# Side-chain replacements in a minibinder against a neocarzinostatin family protein

Our target is a neocarzinostatin family protein from Streptomyces.

Target sequence: MKHRIKARTVGKGIALASAGFAAALALSTSASAAPSLSVSPNSSLSDGQSVTVSGSGYKPGSTIVLLQCDGDKPQGTACDKQALVAAAADAKGGIKATFTVHKQFTGSNMAGGSGTSKVDCSSGHCYIGATDASHPGAQGAGVVLTFS

Starting binder: QEEEEINFLKEIVKIILEKFEKNPELKSDEDIKNYKKLKKYYKMLEGGNYQVPMKEIGETLFGIAQAIQEAAAQQ

Modelled complex:
């Protein structure tokens, strides 16, 4: 504001909006309307390497399921079911879990189809995705994995 | 469609049941109770009965998954 100098503006009535101020701060947390996921490290990966998966914007207390999948196929249709990890969202809607990645795996269809495929993450695009077990489906963006 | 979302849940539940069945050292009364409950929900989903408590499925699934992970890390 200025700079200060003046502000005889009626906007000073903002002092009365202490509750509205709290509401505005709550709106700033609306970034939690869409969950987000991160994986570290997510590049130069080796087969069998452990990575840290972190996320935010989940419903507190929800069970979040993590899977590694083939990104060159429709979402959820070629996933490594042996690698499944479950994490519980904390009171702030965050998750943190250790996940073991694999360079190659048998992809299983998690989206209601049948069949398996060979997935090679060094020549294709793989990702780790997260799903709320109480609201399963293709929700949220995954994190692309790059193998060395 | 809701059927595709339910199929995803059904496959997740199936994976957890199979992992529990491969860990015979999980013998606590609570682990066995949760396994039987989750297996009942799986049979309902498999038969097309979607009147299952989704929140309870998630909680039960997490409890079993965590027990499997702890057994692998400890003993």
């Amino acid at each position: 504001m200025k700079h200060r100098i003046k502000a005889r503006t009626v906007g000073k009535g903002i002092a009365l909006a202490s509750a509205g101020f709290a509401a505005a701060l709550a709106l700033s947390t609306s970034a939690s309307a869409a969950p987000s996921l991160s994986v570290s490290p997510n590049s130069s990966l080796s087969d069998g390497q452990s990575v840290t998966v972190s996320g935010s914007g989940y419903k507190p207390g929800s069970t979040i399921v993590l899977l590694q999948c083939d990104g060159d196929k429709p979402q959820g249709t070629a996933c490594d079911k042996q690698a499944l990890v479950a994490a519980a969202a904390d009171a702030k809607g965050g998750i943190k879990a250790t996940f073991t990645v694999h360079k190659q795996f048998t992809g299983s269809n998690m989206a209601g189809g049948s069949g398996t495929s060979k997935v090679d993450c060094s020549s294709g695009h793989c990702y780790i995705g997260a799903t709320d077990a109480s609201h399963p489906g293709a929700q949220g963006a995954g994190v692309v994995l790059t193998f060395s | 469609q809701e059927e595709e979302e339910i199929n995803f849940l059904k496959e997740i539940v199936k994976i957890i049941l199979e992992k529990f069945e491969k860990n015979p050292e999980l013998k606590s009364d609570e682990d066995i109770k949760n396994y039987k409950k989750l297996k009942k929900y799986y049979k309902m989903l498999e038969g097309g009965n979607y009147q299952v408590p989704m929140k309870e499925i998630g909680e039960t699934l997490f409890g079993i998954a965590q027990a499997i992970q702890e057994a692998a890390a400890q003993q």

Every structure here is computed, and every statement about binding is a prediction from a modelled interface rather than a measurement.

## Asp for Glu5, Leu for Lys19

Relative to the starting binder, our first reference, aspartate in place of Glu5 with leucine in place of Lys19 weakens the predicted association. Asp5 still rests against the target's Pro136 and Gly137. Leucine, however, cannot make lysine's hydrogen bond to the backbone of target Gln82, which may be the cost.

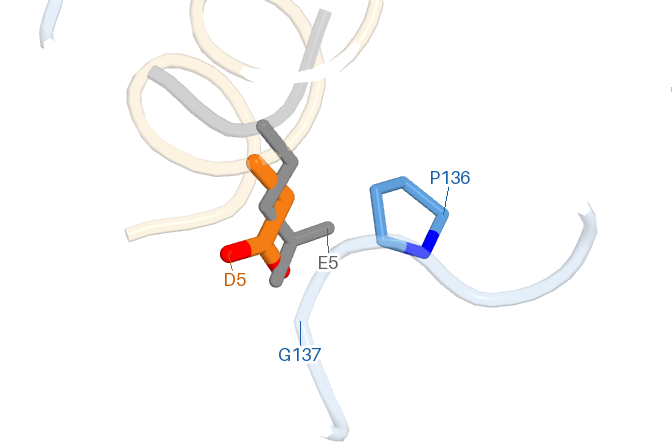
Aspartate in place of binder Glu5 near target Pro136 and Gly137, with the old side chain gray, the new one orange and target residues blue. Dashes in these pictures mark polar contacts in a single prediction; the description keeps to bonds found in a majority of the models.

## Val for Ile15, Tyr for Phe62

Valine in place of Ile15 with tyrosine in place of Phe62 appears to boost predicted binding. Val15, in the binder's first helix, keeps the target's Lys81, Leu84 and Met110 as partners. Tyr62, in the third helix, still lies against target Thr63 and Ala86 through Ala88. These unchanged contacts don't explain the gain, but we have a new reference.

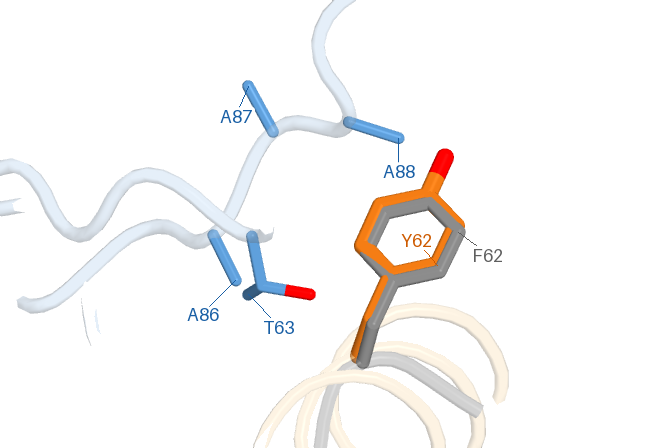
Tyrosine in place of binder Phe62, with target Thr63, Ala86, Ala87 and Ala88.

## Trp for Ile12 and Ile16, Asn for Lys19

With tryptophan in place of both Ile12 and Ile16, and asparagine in place of Lys19, modelled binding is likely far worse than the reference's. Previously, Ile12 meets target Val65, Ile16 grazes Leu84 and Lys19 hydrogen-bonds to Gln82. Now the model cannot place the binder reliably, perhaps because two bulky rings crowd the interface.

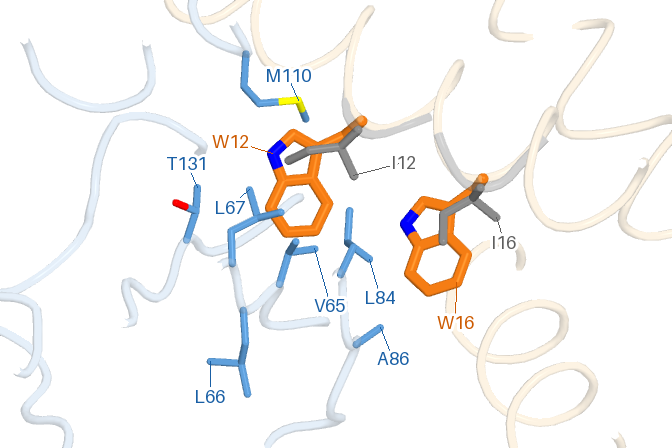
Tryptophans in place of binder Ile12 and Ile16, laid onto the earlier pose near target Val65, Leu84 and Ala86.

## Phe for Leu9, Ser for Glu11, Met for Ile12

If we put phenylalanine in place of Leu9, serine in place of Glu11 and methionine in place of Ile12, binding is expected to weaken. Yet Phe9 settles against target Ala133, Ser11 hydrogen-bonds to the Met110 backbone, and Met12 reaches beyond Val65 to Thr131 and Ala133. Binder Lys19 does lose its packing against Gln82. More contacts, then, need not mean a better fit.

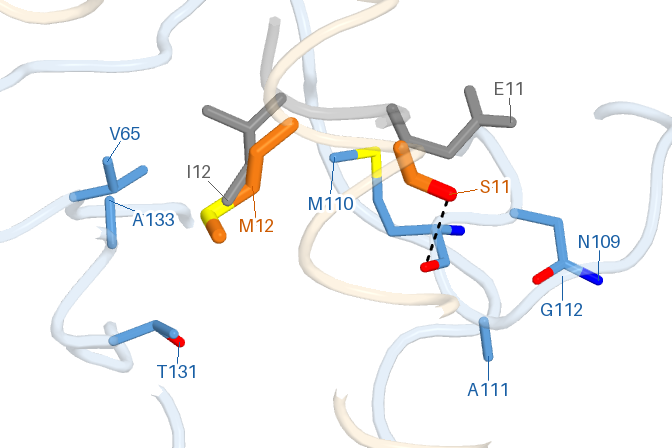
Methionine in place of binder Ile12 and serine in place of Glu11, near target Val65, Met110, Thr131 and Ala133.

## Asn for Glu11, His for Gly58, Glu for Ala72

Here is the prediction for asparagine in place of Glu11, histidine in place of Gly58 and glutamate in place of Ala72: binding is up. Asn11 stays against target Met110 and adds a hydrogen bond to Lys81. Position 58 trades a backbone hydrogen bond with target Thr63 for packing against Ser134, while position 72 remains out of steady contact. The binder also shifts, bringing its Phe8 onto Val65 and Pro136. We cannot divide the credit, and all three replacements enter the reference.

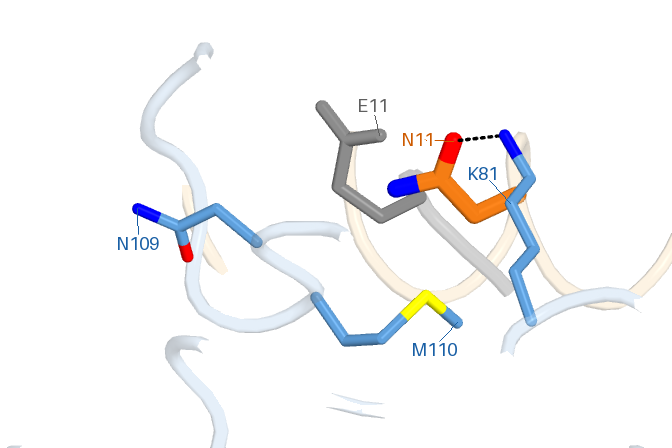
Asparagine in place of binder Glu11, with target Lys81, Asn109 and Met110.

## Val for Ile12

Relative to the reference, valine in place of Ile12 strengthens the predicted association. The smaller side chain keeps target Val65 and releases Ala133. Nearby, binder Glu4 and Asn7 reach target Ala111, with Asn7 hydrogen-bonding to its backbone. Less bulk probably lets the helix seat better, which fits the poorer variants carrying methionine or tryptophan here. We carry Val12 forward.

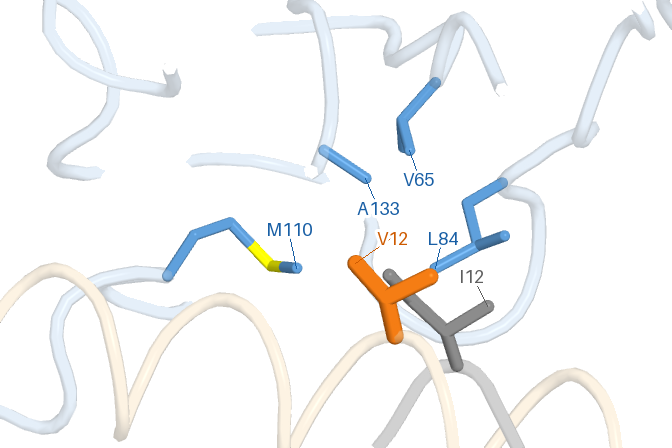
Valine in place of binder Ile12, with target Val65, Leu84, Met110 and Ala133.

## Thr for Leu61, Lys for Tyr62, Gln for Ala65

Threonine in place of Leu61, lysine in place of Tyr62 and glutamine in place of Ala65 appear to compromise predicted binding severely. Thr61 loses target Thr63. Tyr62 spans target Gly61, Ser62, Ala88 and Ala89 and hydrogen-bonds to the Thr63 and Ala89 backbones or their vicinity, whereas lysine retains only Ala88. Gln65 adds Val85 to its Ala86 contact, and the binder moves. Losing a broad ring against these small residues plausibly contributes.

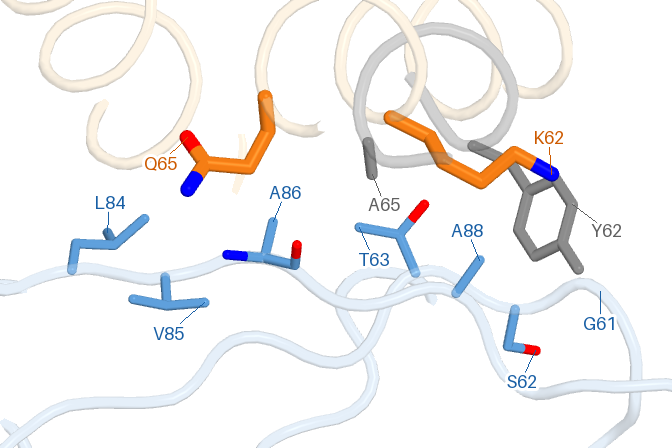
Lysine in place of binder Tyr62 and glutamine in place of Ala65, near target Ser62, Thr63, Val85, Ala86 and Ala88.

## Glu for Lys55

With glutamate in place of Lys55, modelled binding is likely equal to the reference's. Neither side chain in this third-helix position holds a steady target contact, which may be why reversing the charge matters so little. We keep lysine.

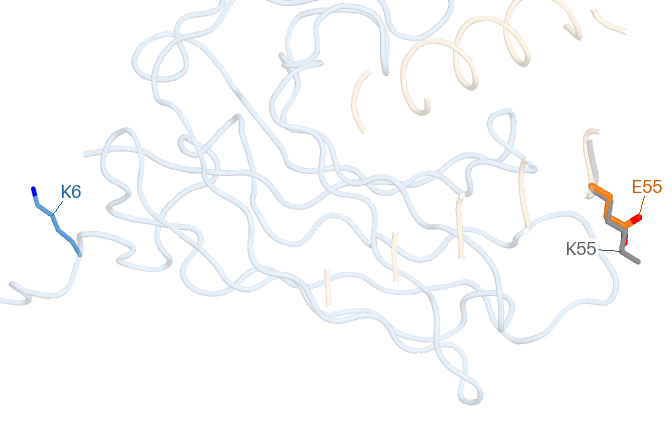
Glutamate in place of binder Lys55, with target Lys6.

## Phe for Asn7

If we introduce phenylalanine in place of Asn7, binding is expected to stay about the same. The ring lies against target Met110 and Gly112, but hydrogen bonds to the Ala111 and Met110 backbones disappear. Added nonpolar packing may offset those losses. Asn7 stays.

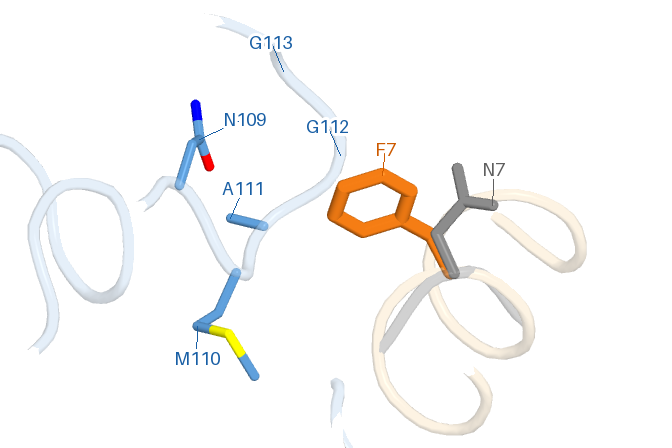
Phenylalanine in place of binder Asn7, beside target Asn109 through Gly113.

## Phe for His58

The prediction for phenylalanine in place of His58 is that binding is flat. Either ring rests against target Ser134, suggesting that histidine's nitrogens are dispensable. The reference is unchanged.

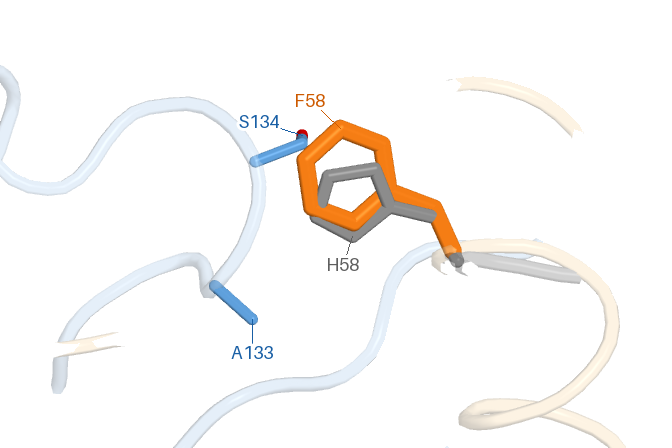
Phenylalanine in place of binder His58, with target Ala133 and Ser134.

## Val for Ile16

Relative to the reference, valine in place of Ile16 greatly weakens the predicted association. Isoleucine reaches target Ala86, while valine, one carbon shorter, finds no steady partner. The binder shifts and loses Ala111 as well. So the trimming that helps at position 12 seems to remove a support just one helical turn away.

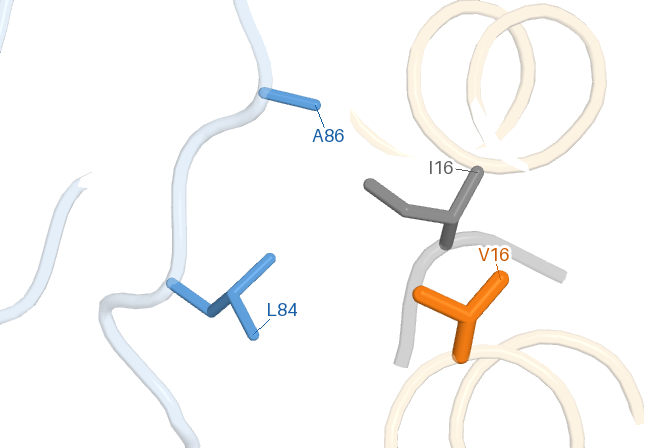
Valine in place of binder Ile16, with target Leu84 and Ala86.

## Lys for Leu9

Lysine in place of Leu9 appears to compromise predicted binding badly. Leucine only brushes target Ala133. Lysine meets Pro136, and binder His58 gains a hydrogen bond to Ser134, but binder Ile16 loses Ala86. Leucine's nonpolar shape may help position the helix, although its direct contacts say little.

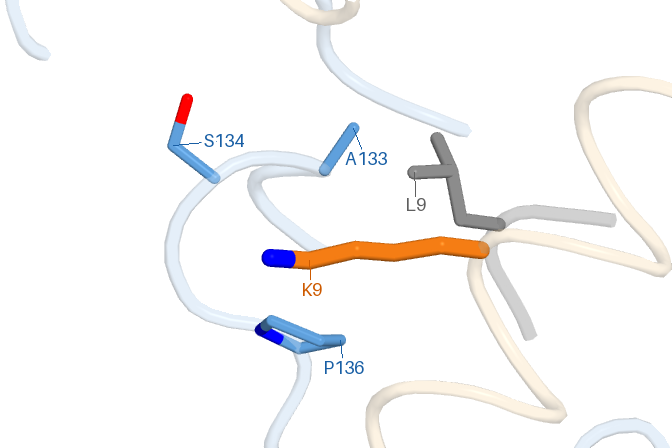
Lysine in place of binder Leu9, with target Ala133, Ser134 and Pro136.

## Asn for Phe8, His for Leu9, Asn for Asp31

With asparagine in place of Phe8, histidine in place of Leu9 and asparagine in place of Asp31, modelled binding is likely far worse than the reference's. No dependable arrangement emerges. Phe8 normally fits among target Val65, Met110, Thr131 and Pro136, a largely nonpolar patch ill suited to asparagine. Leu9 and Asp31 have little or no target contact, but other variants show that both positions are sensitive, so we cannot single out Phe8.

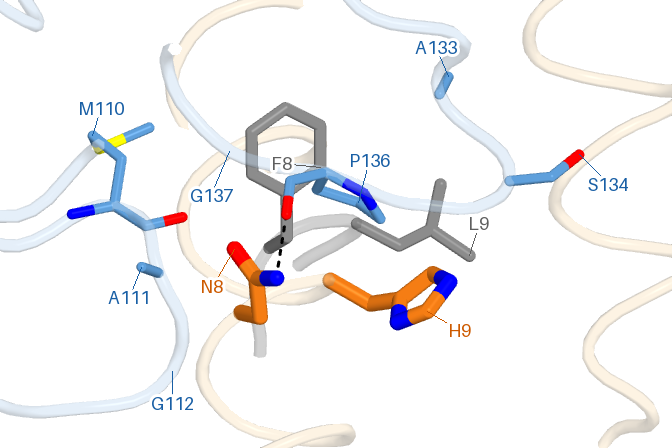
Asparagine in place of binder Phe8 and histidine in place of Leu9, near target Met110, Ala133 and Pro136.

## Asp for Glu59

If we put aspartate in place of Glu59, binding is expected to stay much the same. The charge is preserved, and neither residue engages the target steadily. We retain glutamate.

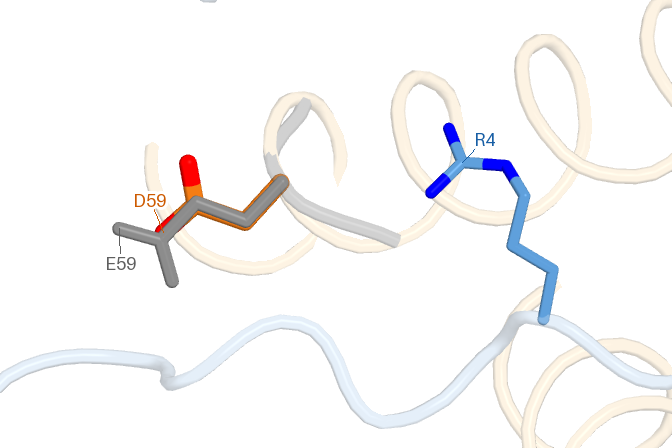
Aspartate in place of binder Glu59, with target Arg4.

## Asp for Glu4

For aspartate in place of Glu4, the prediction is flat. The shorter acid still reaches target Ala111, so the extra length seems unnecessary. The reference stands.

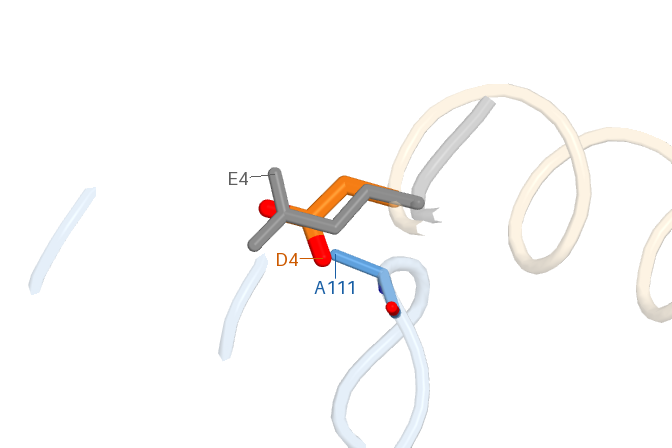
Aspartate in place of binder Glu4, with target Ala111.

## His for Leu61

Relative to the reference, histidine in place of Leu61 sharply weakens the predicted association. Leucine sits against target Thr63, and with histidine the binder's placement becomes uncertain. Together with the earlier threonine variant, this suggests a need for leucine's nonpolar shape.

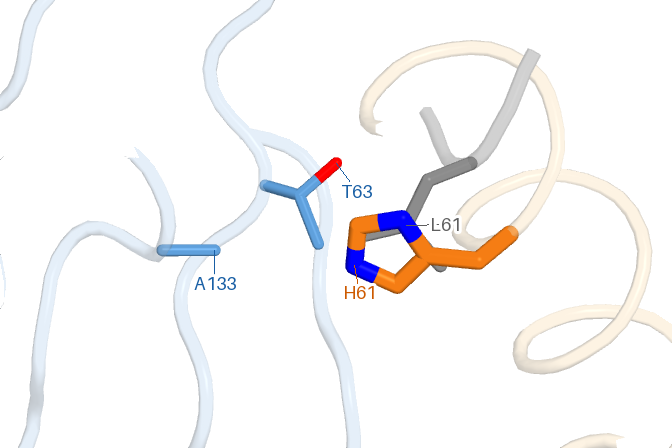
Histidine in place of binder Leu61, with target Thr63 and Ala133.

## Tyr for Asp31

Tyrosine in place of Asp31 appears to compromise predicted binding heavily. This position, in the binder's second helix, has no steady target contact with either residue. Still, the binder moves, and its Glu4 and Asn7 leave target Ala111. The contacts don't reveal why, though an effect on the binder's own fold is possible.

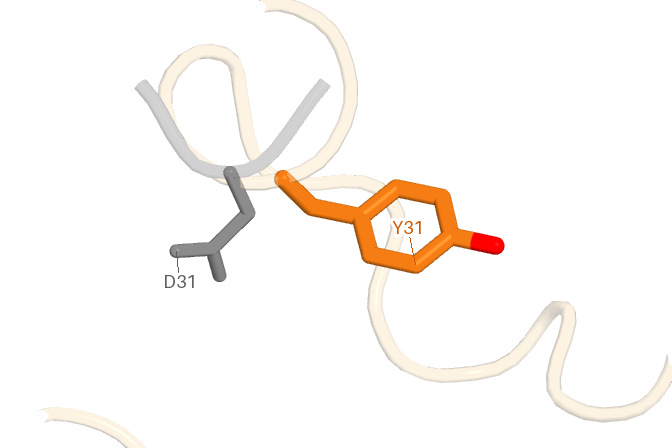
Tyrosine in place of binder Asp31, with the old binder laid onto the new pose and no target residue close enough to draw.

## Ala for Glu4, Asn for Lys19, Gly for Lys37

With alanine in place of Glu4, asparagine in place of Lys19 and glycine in place of Lys37, modelled binding is likely much worse than the reference's. Ala4 loses target Ala111, and Asn19 keeps only a faint touch on Leu84. Position 37 has no steady target contact, but glycine could loosen the second helix. The binder shifts and gives up hydrogen bonds to the Ala111 and Met110 backbones, with no single cause evident.

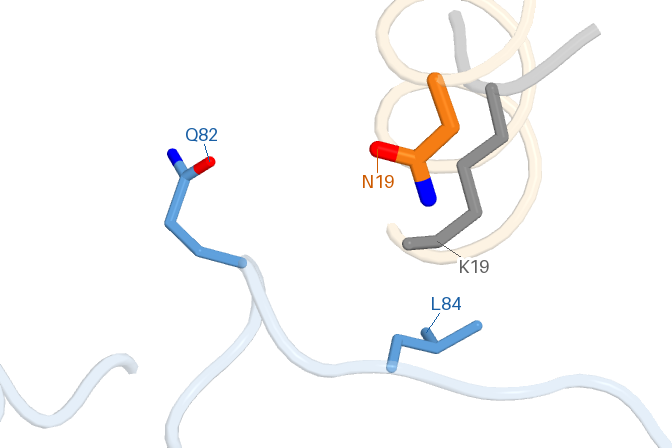
Asparagine in place of binder Lys19, with target Gln82 and Leu84.

## Glu for Lys14, Gln for Glu18, Asp for Gln51

If we introduce glutamate in place of Lys14, glutamine in place of Glu18 and aspartate in place of Gln51, binding is expected to improve. Lys14 has no steady partner, whereas Glu14 forms a salt bridge with target Lys81. Position 18 still just grazes Gln82, and position 51, in a loop, stays out of contact. The binder shifts, bringing its Val15 against Gln82. The charge pairing is an attractive explanation, though it is not tested alone. We keep all three.

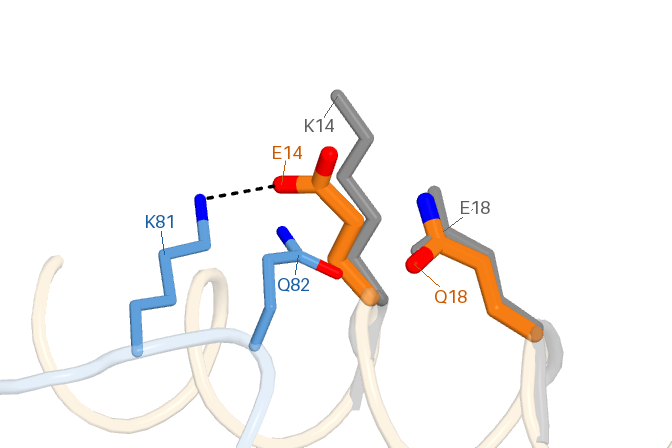
Glutamate in place of binder Lys14 and glutamine in place of Glu18, with target Lys81 and Gln82.

## What this target wants from a binder

That last variant is the best overall, with a confidently modelled interface and far better predicted binding than the start.

Final binder: QEEEEINFLKNVVEVILQKFEKNPELKSDEDIKNYKKLKKYYKMLEGGNYDVPMKEIHETLYGIAQAIQEAEAQQ

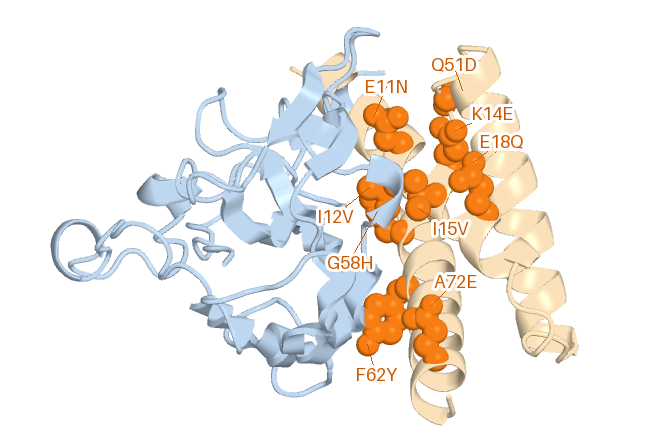
The final complex, with the target pale blue, the binder pale orange and side chains that differ from the start as orange spheres.

The predictions favor a first helix with carefully sized nonpolar side chains. Phe8 covers the target's Val65, Leu67, Met110, Thr131 and Pro136. Position 12 does best with a small valine against Val65, and Val15 fits against Lys81, Gln82 and Leu84. Position 16 seems to need isoleucine's reach toward Leu84 and Ala86.

Around that core, the favored design uses polar partners: Asn11 and Glu14 for target Lys81, and Lys19 for the Leu84 backbone. Position 7 accepts asparagine or phenylalanine, and position 4 takes either acid.

On the third helix, the predictions favor Leu61 against target Thr63, and Tyr62 spread across Gly61, Ser62, Ala88 and Ala89. Either histidine or phenylalanine serves at position 58, beside Ser134. Binder Ala65, Gln66 and Gln69 extend the contact along target Ala86 through Ala88.

Finally, the predictions argue against bulk at position 12, shortening Ile16, and polar side chains at positions 8, 9 and 61. They also urge caution with Leu9 and Asp31, where a single replacement can cost a great deal even though the original residue has little or no contact with the target.